# Reading an antibody interface on a HicB antitoxin

The target is a HicB family antitoxin from a type II toxin-antitoxin system of Gammaproteobacteria, possibly a single domain of the full protein. The binder is an antibody Fv.

Target sequence: MQPYLIEMLWSAEDNAYLCIAPDLPGCSAVGDTPVEAVREMQDAMTAWLEACVAMGREQPQPIAQFRRVA

Starting Fv: VH: QVQLVQSGAEVRKPGASVTVSCKTSGYGFDSHSYVWVRQAPGQGLEWMGVIKRKARDQYFAQKFKGRVTLTRDTSTSTVFMELSSLRSDDTAIYYCARQMYDRVGNYVTKIILFWGQGTLVTVSS VL: DIVMTQSPLSLPVTPGEAASISCRSSQSLLDSDGYNLLDWYLQKPGQSPQLLIYLASNRFTGVPHRFSGSGSGTEFTLKISRVEAEDVGVYYCMQHLSGYTFGQGTKVEIK

The predicted pose of the binder on its target:
């Protein structure tokens, strides 16, 4: 797996930690602790990338961390 | 990939109850919220309710309070919607859908992204 | 309850022409961070709804650039710059500021 940016934040509405990968649209995960959220996010990213392969699509490039410079 | 597969069509008489199941595959059943939306024949979409990742956190459209029960079962990765005291105007296609998150700038929002195929429930005398 | 009103309810379009769909809410959909909690869905014949636009103007991944959303507060517009045959279906706006409310739908069809 390429090194995609993972963003973690607290969701007050869900009372949970939320992970999002900006380079992987619709790829997100939730957990009661930061460690749980990251574990769920690893599964989410793996499944998301496997769906790309199954559909014959190239995996996105991990560029989101560079967009923060702008 | 996440897929939502709903139970088959149902026929009921007025006053009965119906349960529609929504089985998920892929990742993250325990960490996601599910919404229920229905569509009467020839009409638009109508939100019924949501069950959050913690099953006790449920919210309903006012129209359906008291008649809709939502449950979720981790062992089968399935969400259930029960509608009681059925009336003929409850005839509709019932959809389950999973909420996901996406980001715009520094703002995070929920989107209704993965939808089941729909379940026709017919209520007739 | 927030009431969502779409116009027109039926929109026959010649292929290659533009289409415009209006959506009005009974109250402002701006949240405290200045984002409009309004999404657009397309339901093609015989299919489940699919997300097109979220937060008034953001195209979801894979949605063609001919779709654009605009508006703020209580007035919103979905535009299709050049309608294609695959764009046939019913378009719904949906608010998610307080619960969820769909508009009545706009049926787009080729004439």
């Amino acid at each position: 797996m390429q090194p995609y940016l993972i963003e973690m934040l607290w969701s007050a509405e869900d009372n949970a930690y939320l992970c999002i990968a900006p380079d992987l649209p619709g790829c997100s995960a939730v957990g009661d602790t930061p460690v749980e959220a990251v574990r769920e996010m690893q599964d989410a990213m793996t499944a998301w990338l496997e769906a790309c392969v199954a559909m014959g699509r190239e995996q996105p490039q991990p560029i989101a961390q560079f967009r923060r410079v702008a | 990939q996440v897929q939502l597969v709903q139970s088959g069509a149902e026929v009921r008489k007025p006053g009965a109850s119906v349960t529609v199941s929504c089985k998920t595959s892929g990742y993250g059943f325990d960490s996601h919220s599910y919404v229920w939306v229905r569509q009467a024949p020839g009409q638009g979409l109508e939100w019924m309710g949501v069950i959050k990742r913690k099953a006790r956190d449920q919210y309903f459209a006012q129209k359906f309070k008291g008649r809709v029960t939502l449950t979720r079962d981790t062992s089968t990765s399935t969400v259930f919607m029960e509608l009681s005291s059925l009336r003929s105007d409850d005839t509709a296609i019932y959809y389950c859908a999973r909420q996901m998150y996406d980001r715009v700038g520094n703002y995070v929002t929920k989107i209704i992204l993965f939808w089941g195929q729909g379940t026709l429930v017919t209520v007739s005398s | 309850d927030i009431v969502m009103t779409q116009s027109p309810l039926s929109l026959p379009v010649t292929p290659g022409e533009a289409a415009s769909i209006s959506c009005r809410s009974s109250q402002s959909l701006l949240d405290s961070d200045g984002y409009n909690l309004l999404d657009w869905y397309l339901q093609k014949p015989g299919q489940s709804p699919q997300l097109l636009i979220y937060l008034a103007s953001n195209r979801f991944t894979g949605v063609p650039h001919r779709f654009s959303g605009s508006g703020s507060g209580t007035e919103f517009t979905l535009k299709i710059s050049r309608v294609e045959a695959e764009d046939v279906g019913v378009y719904y706006c949906m608010q998610h500021l307080s619960g969820y409310t769909f508009g009545q739908g706009t049926k787009v069809e080729i004439k």

The site spans strands bearing Leu18, Ile20, Ser28 and Val30, a loop containing Pro25 and Gly26, and a helix face with Ala44, Ala47 and Ala51. Around these lie the acidic Glu7, Glu13, Asp14, Asp32 and Glu40.

Binder residues are labelled VH or VL and numbered sequentially along each chain, not by an antibody scheme; unlabelled residues belong to the target. All structures and outcomes here are computed, not measured. The starting Fv is the first running best.

## VL His96→Phe

VL His96, in CDR-L3, has no consistent contact with the target. By the model's reckoning, the phenylalanine variant is about as good a binder as the running best, which stays. The new ring makes no steady contact either, and small shifts in the VH contacts appear to matter little.

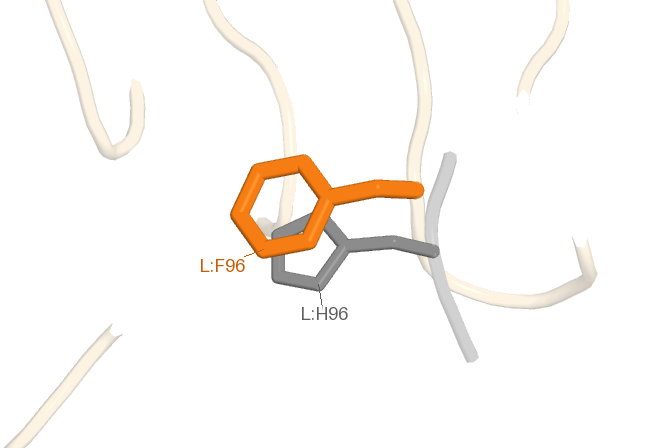
VL His96→Phe, with the old side chain gray and the new one orange; target residues, blue in the close-ups, are too distant to appear here. Dashes in these pictures mark polar contacts in a single prediction; the text goes by what most predictions agree on, which may be fewer bonds.

## VH Tyr27→Trp

VH Tyr27, in CDR-H1, rests against Ala44 and Ala47 on the helix. With tryptophan included, the binder is predicted to track the running best closely, and the change is not kept. The larger ring covers the same alanines, suggesting that either aromatic suits this flat surface.

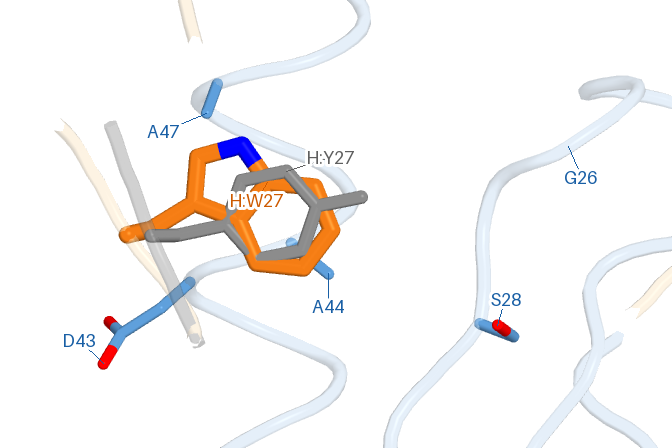
VH Tyr27→Trp beside Asp43, Ala44 and Ala47.

## VH Lys110→Arg

VH Lys110, in CDR-H3, forms salt bridges with Glu13 and Asp14. Arginine here should make predicted binding little different, so lysine stays. The arginine lies against Glu13 and pairs with it, but no longer with Asp14. A positive charge near Glu13 may be sufficient.

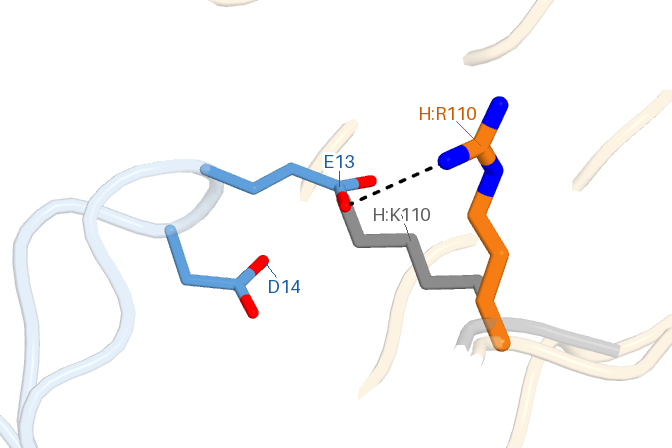
VH Lys110→Arg with Glu13 and Asp14.

## VH Ser31→Asp + Arg53→Ser + Tyr101→Gly

VH Ser31 and VH Arg53 both touch Val30, and the arginine pairs with Asp32. VH Tyr101, in CDR-H3, lies across Leu18, Ile20, Ser28 and Val30, hydrogen bonding to Asp14 and, through its backbone, to Ser28.

Set against the running best, this variant is a weaker predicted binder and is dropped. The model cannot place it reliably. Removing a central ring and a salt bridge while adding negative charge near an acidic surface could all hurt, but their effects cannot be separated.

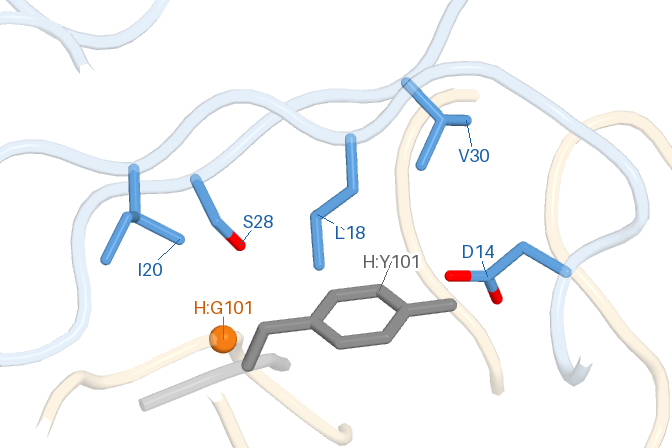
VH Tyr101→Gly among Asp14, Leu18, Ile20, Ser28 and Val30.

## VH Met100→Arg + Arg103→Lys + Lys110→Pro

In CDR-H3, VH Met100 grazes Gly26 and Ser28, VH Arg103 pairs with Glu7 while sitting near the like-charged Arg68, and VH Lys110 bridges Glu13 and Asp14.

Introduce these changes and what you get is a predicted decline in binding, so none is kept. No dependable docking arrangement emerges. Proline removes a charge and may distort the loop, though the other changes could also be responsible.

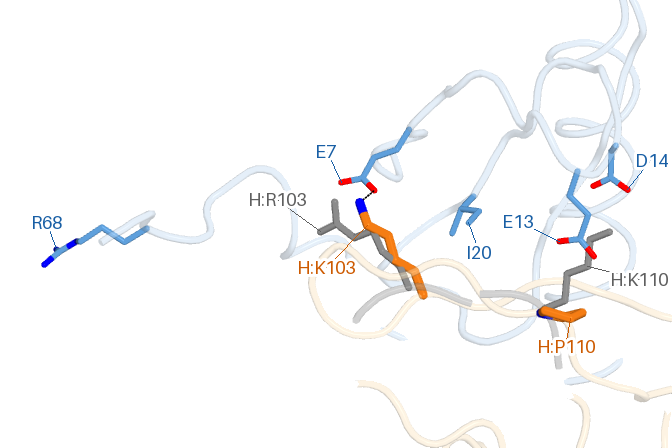
VH Arg103→Lys + Lys110→Pro near Glu7, Glu13, Asp14 and Arg68.

## VH Ser31→Thr + Arg103→Leu + Val108→Ile

VH Ser31 contacts Val30, VH Arg103 pairs with Glu7, and VH Val108 leans on Ile20. If these changes are made, the binder is expected to bind about equally well, and the running best stands.

VH Thr31 touches Val30 and Glu40, VH Leu103 meets Glu7, Leu9 and Ile20, and VH Ile108 shifts to Leu9 and Leu18. Added hydrophobic contact plausibly offsets the lost salt bridge.

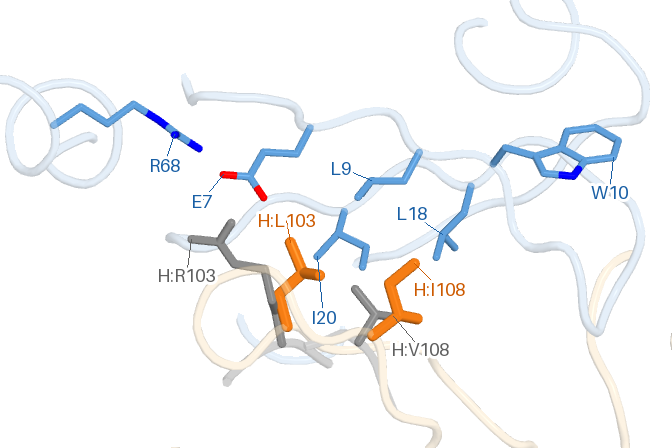
VH Arg103→Leu + Val108→Ile over Glu7, Leu9, Leu18 and Ile20.

## VH Lys54→Arg

VH Lys54, in CDR-H2, forms a salt bridge with Asp32. The model rates the arginine variant roughly level with the running best, and lysine stays. Arginine preserves the bridge and adds hydrogen bonds to the backbone of Asp14 and Asn15. These bring no evident gain, perhaps because they merely replace bonds to water.

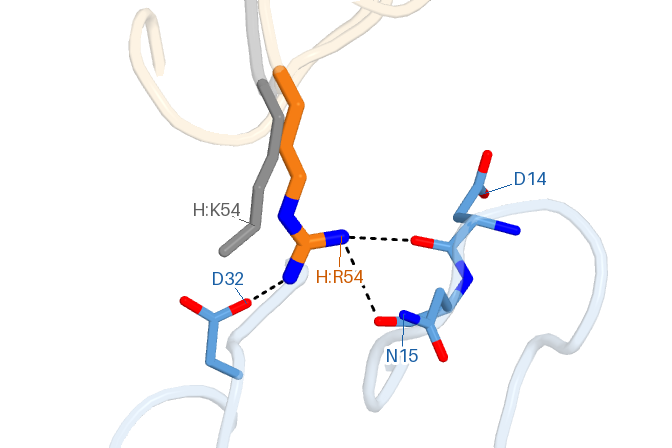
VH Lys54→Arg with Asp14, Asn15 and Asp32.

## VH Asp102→Thr

VH Asp102, in CDR-H3, only brushes Gly26. With threonine in its place, the binder is predicted to outbind the running best by a wide margin, and this variant becomes the new running best.

The threonine sits against Pro25 and hydrogen bonds to the Gly26 backbone. VH Met100 and VH Leu113 also settle onto Gly26, while the VH Tyr101 contact with Val30 and the VH Lys110 bridge to Asp14 lapse. A small, neutral hydroxyl probably lets CDR-H3 approach this uncharged loop more closely than a carboxylate, which is costly to strip of water.

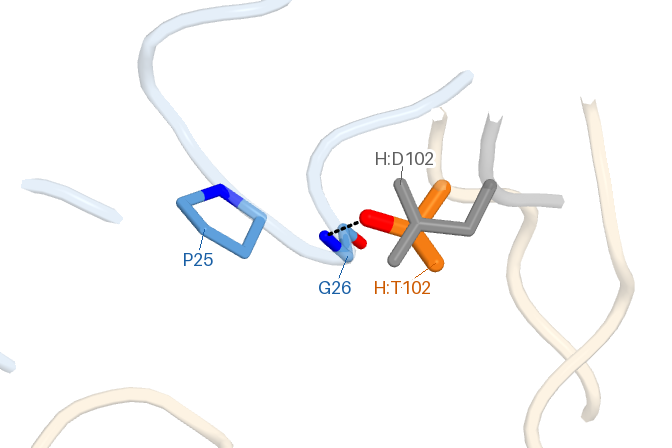
VH Asp102→Thr beside Pro25 and Gly26.

## VH Ser31→Thr + Tyr101→Val + Arg103→Tyr

VH Ser31 now touches Val30 and Glu40. VH Tyr101 contacts Leu18 and hydrogen bonds to Asp14 and Ser28, while VH Arg103 pairs with Glu7 and lies on Ile20.

Together these changes should make predicted binding much weaker, and they are discarded. The model finds no convincing complex. Since an earlier variant tolerates VH Thr31 and the loss of VH Arg103, suspicion falls on removing VH Tyr101, although this variant does not isolate it.

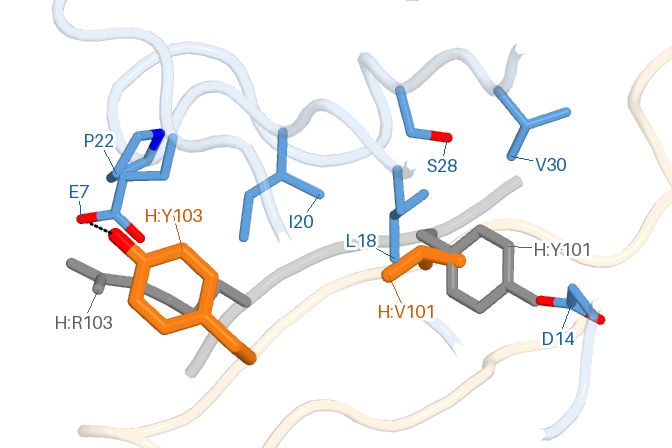
VH Tyr101→Val + Arg103→Tyr near Glu7, Asp14, Leu18, Ile20 and Ser28.

## VH Arg53→His

VH Arg53, in CDR-H2, touches Val30 and pairs with Asp32. The histidine variant is a stronger predicted binder than the running best and replaces it.

Histidine fits against Asp14 and Val30 and hydrogen bonds to Asp32. Nearby, VH Ser31 gains a backbone-to-backbone hydrogen bond with Val30 and a hydrogen bond to Glu40, and VH Lys52 gains a salt bridge to Asp14. The compact ring seems to let both CDRs seat more snugly, outweighing the arginine's lost charge pair.

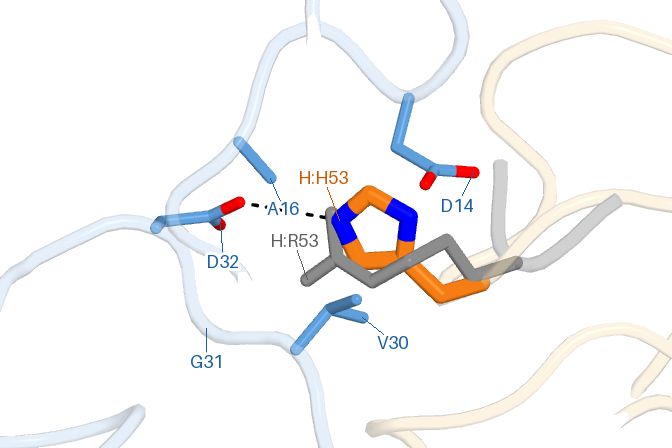
VH Arg53→His with Asp14, Val30 and Asp32.

## VH Thr102→Pro

VH Thr102 hydrogen bonds to the Gly26 backbone. Introduce proline and the prediction is a steep decline in binding, so threonine stays. The binding geometry becomes uncertain. Proline cannot donate a hydrogen bond and restricts the backbone, which may also disturb neighbouring VH Tyr101.

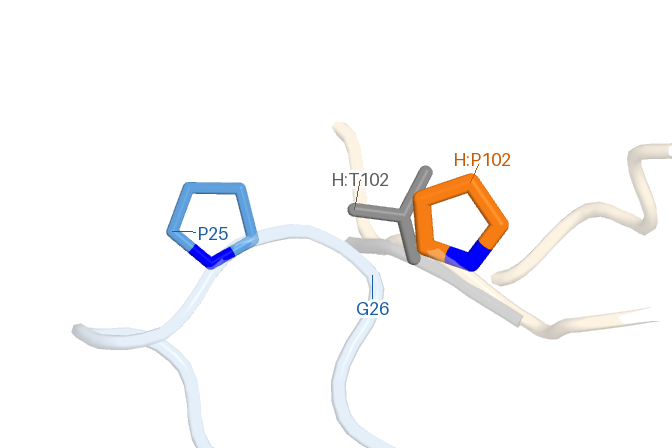
VH Thr102→Pro beside Pro25 and Gly26.

## VH Tyr101→Trp

VH Tyr101 contacts Leu18 and Ser28, with hydrogen bonds to Asp14 and, from its backbone, Ser28. If it becomes tryptophan, the binder is expected to bind worse, and the change is not kept.

Tryptophan preserves the packing and the backbone bond but loses the bond to Asp14. That points to a role for the tyrosine hydroxyl, consistent with the weaker predictions for the variants containing glycine or valine here.

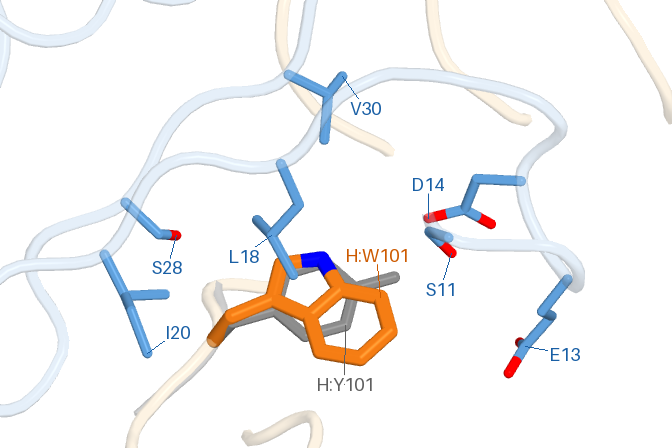
VH Tyr101→Trp among Asp14, Leu18, Ile20 and Ser28.

## VH Asp30→Ser + Gln99→Glu + Val104→Ala

VH Asp30 in CDR-H1, and VH Gln99 and VH Val104 in CDR-H3, make no lasting target contacts. By the model's reckoning this variant is a stronger binder than the running best, and all three changes are carried forward.

The new serine and alanine remain out of contact, and VH Glu99 sits near Glu13, nominally a repulsion. Elsewhere, VH Lys54 bonds to the Asn15 backbone, VH Tyr101 packs against Asp14 and VL Phe60 meets Gly26, while peripheral salt bridges to Glu36 and Asp32 disappear. The contacts do not readily explain the gain, and no single change can be credited.

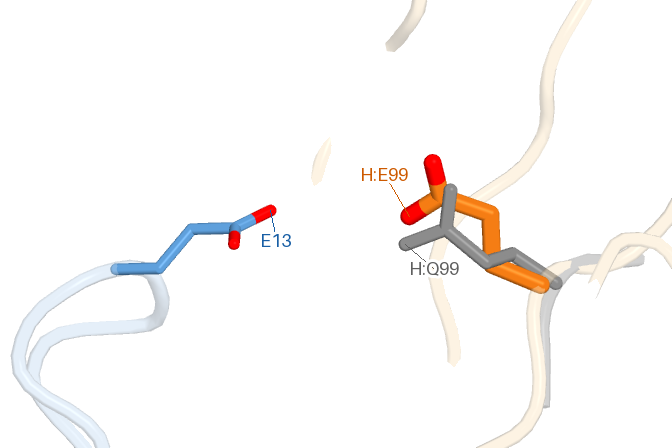
VH Gln99→Glu near Glu13.

## VH Leu113→Lys

VH Leu113, in CDR-H3, rests on Gly26. With lysine included, the binder is predicted to underperform the running best, so leucine stays. Lysine still touches Gly26 and even hydrogen bonds to its backbone. That bond probably fails to repay the cost of partly burying a charge against an uncharged loop.

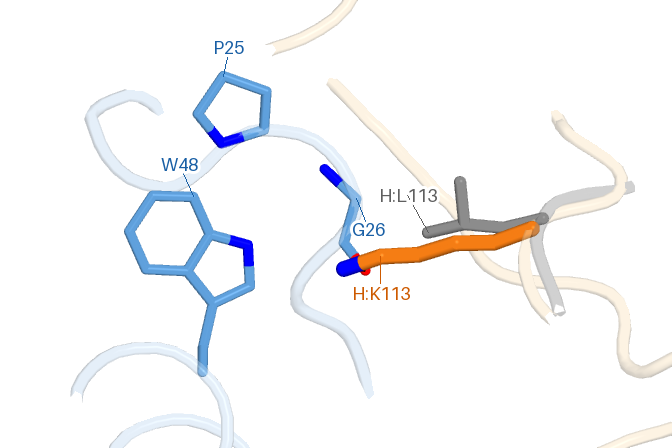
VH Leu113→Lys with Pro25, Gly26 and Trp48.

## VH Ser33→Tyr

VH Ser33, in CDR-H1, makes only glancing contact with Asp14. Tyrosine here should make predicted binding far weaker, and it is not adopted.

The ring contacts Asp14 and Val30 and hydrogen bonds to Asp14, and VH Lys110 regains its Asp14 bridge. However, VH His32 leaves Ala29, VH His53 leaves Asp14, and VH Lys54 loses its bond to Asn15. The bulky side chain appears to wedge its neighbours off the target.

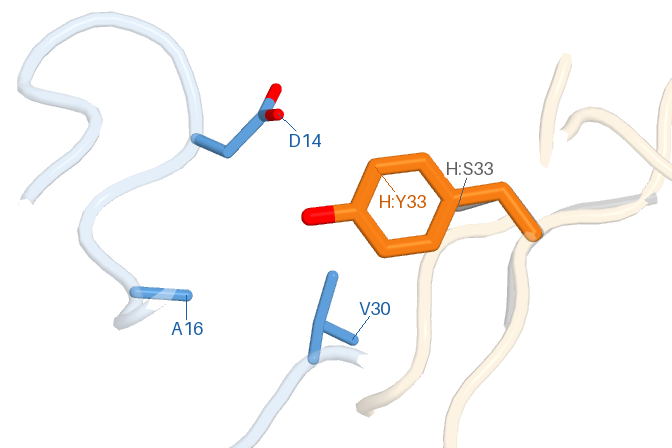
VH Ser33→Tyr with Asp14, Ala16 and Val30.

## The resulting design

The best design carries VH Asp30→Ser + Arg53→His + Gln99→Glu + Asp102→Thr + Val104→Ala. Its interface is confidently modelled, and its predicted binding is far better than that of the starting Fv.

Final Fv: VH: QVQLVQSGAEVRKPGASVTVSCKTSGYGFSSHSYVWVRQAPGQGLEWMGVIKHKARDQYFAQKFKGRVTLTRDTSTSTVFMELSSLRSDDTAIYYCAREMYTRAGNYVTKIILFWGQGTLVTVSS VL: DIVMTQSPLSLPVTPGEAASISCRSSQSLLDSDGYNLLDWYLQKPGQSPQLLIYLASNRFTGVPHRFSGSGSGTEFTLKISRVEAEDVGVYYCMQHLSGYTFGQGTKVEIK

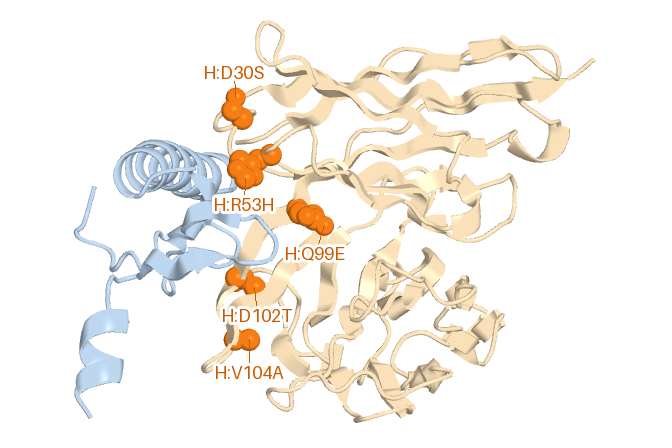
The whole final complex, with the target pale blue, the binder pale orange and side chains that differ from the start as orange spheres.

## What this target wants from a binder

The predictions favor an interface centred on CDR-H3. VH position 101 suits tyrosine, whose ring covers Leu18 and Ser28 while its hydroxyl reaches Asp14. VH position 102 suits a small, neutral hydrogen-bond donor, threonine, facing the Gly26 backbone. Nonpolar VH Met100, VH Leu113 and VL Phe60 complete the cover of that loop.

Near Val30, the model prefers compact side chains: histidine at VH 53 and serine at VH 33, with VH Ser31 bonding to Val30 and Glu40. Positive charges at VH 52, 54 and 110 complement Glu13, Asp14 and Asp32, with lysine and arginine comparable at 54 and 110. Either tyrosine or tryptophan at VH 27 covers the helix alanines, and the VH 103 salt bridge appears exchangeable for hydrophobic packing.

The predictions argue against charge beside Gly26, proline at VH 102, replacing VH Tyr101 and bulk at VH 33. An extra hydrogen bond offers little when it buries a charge or displaces well-seated neighbours.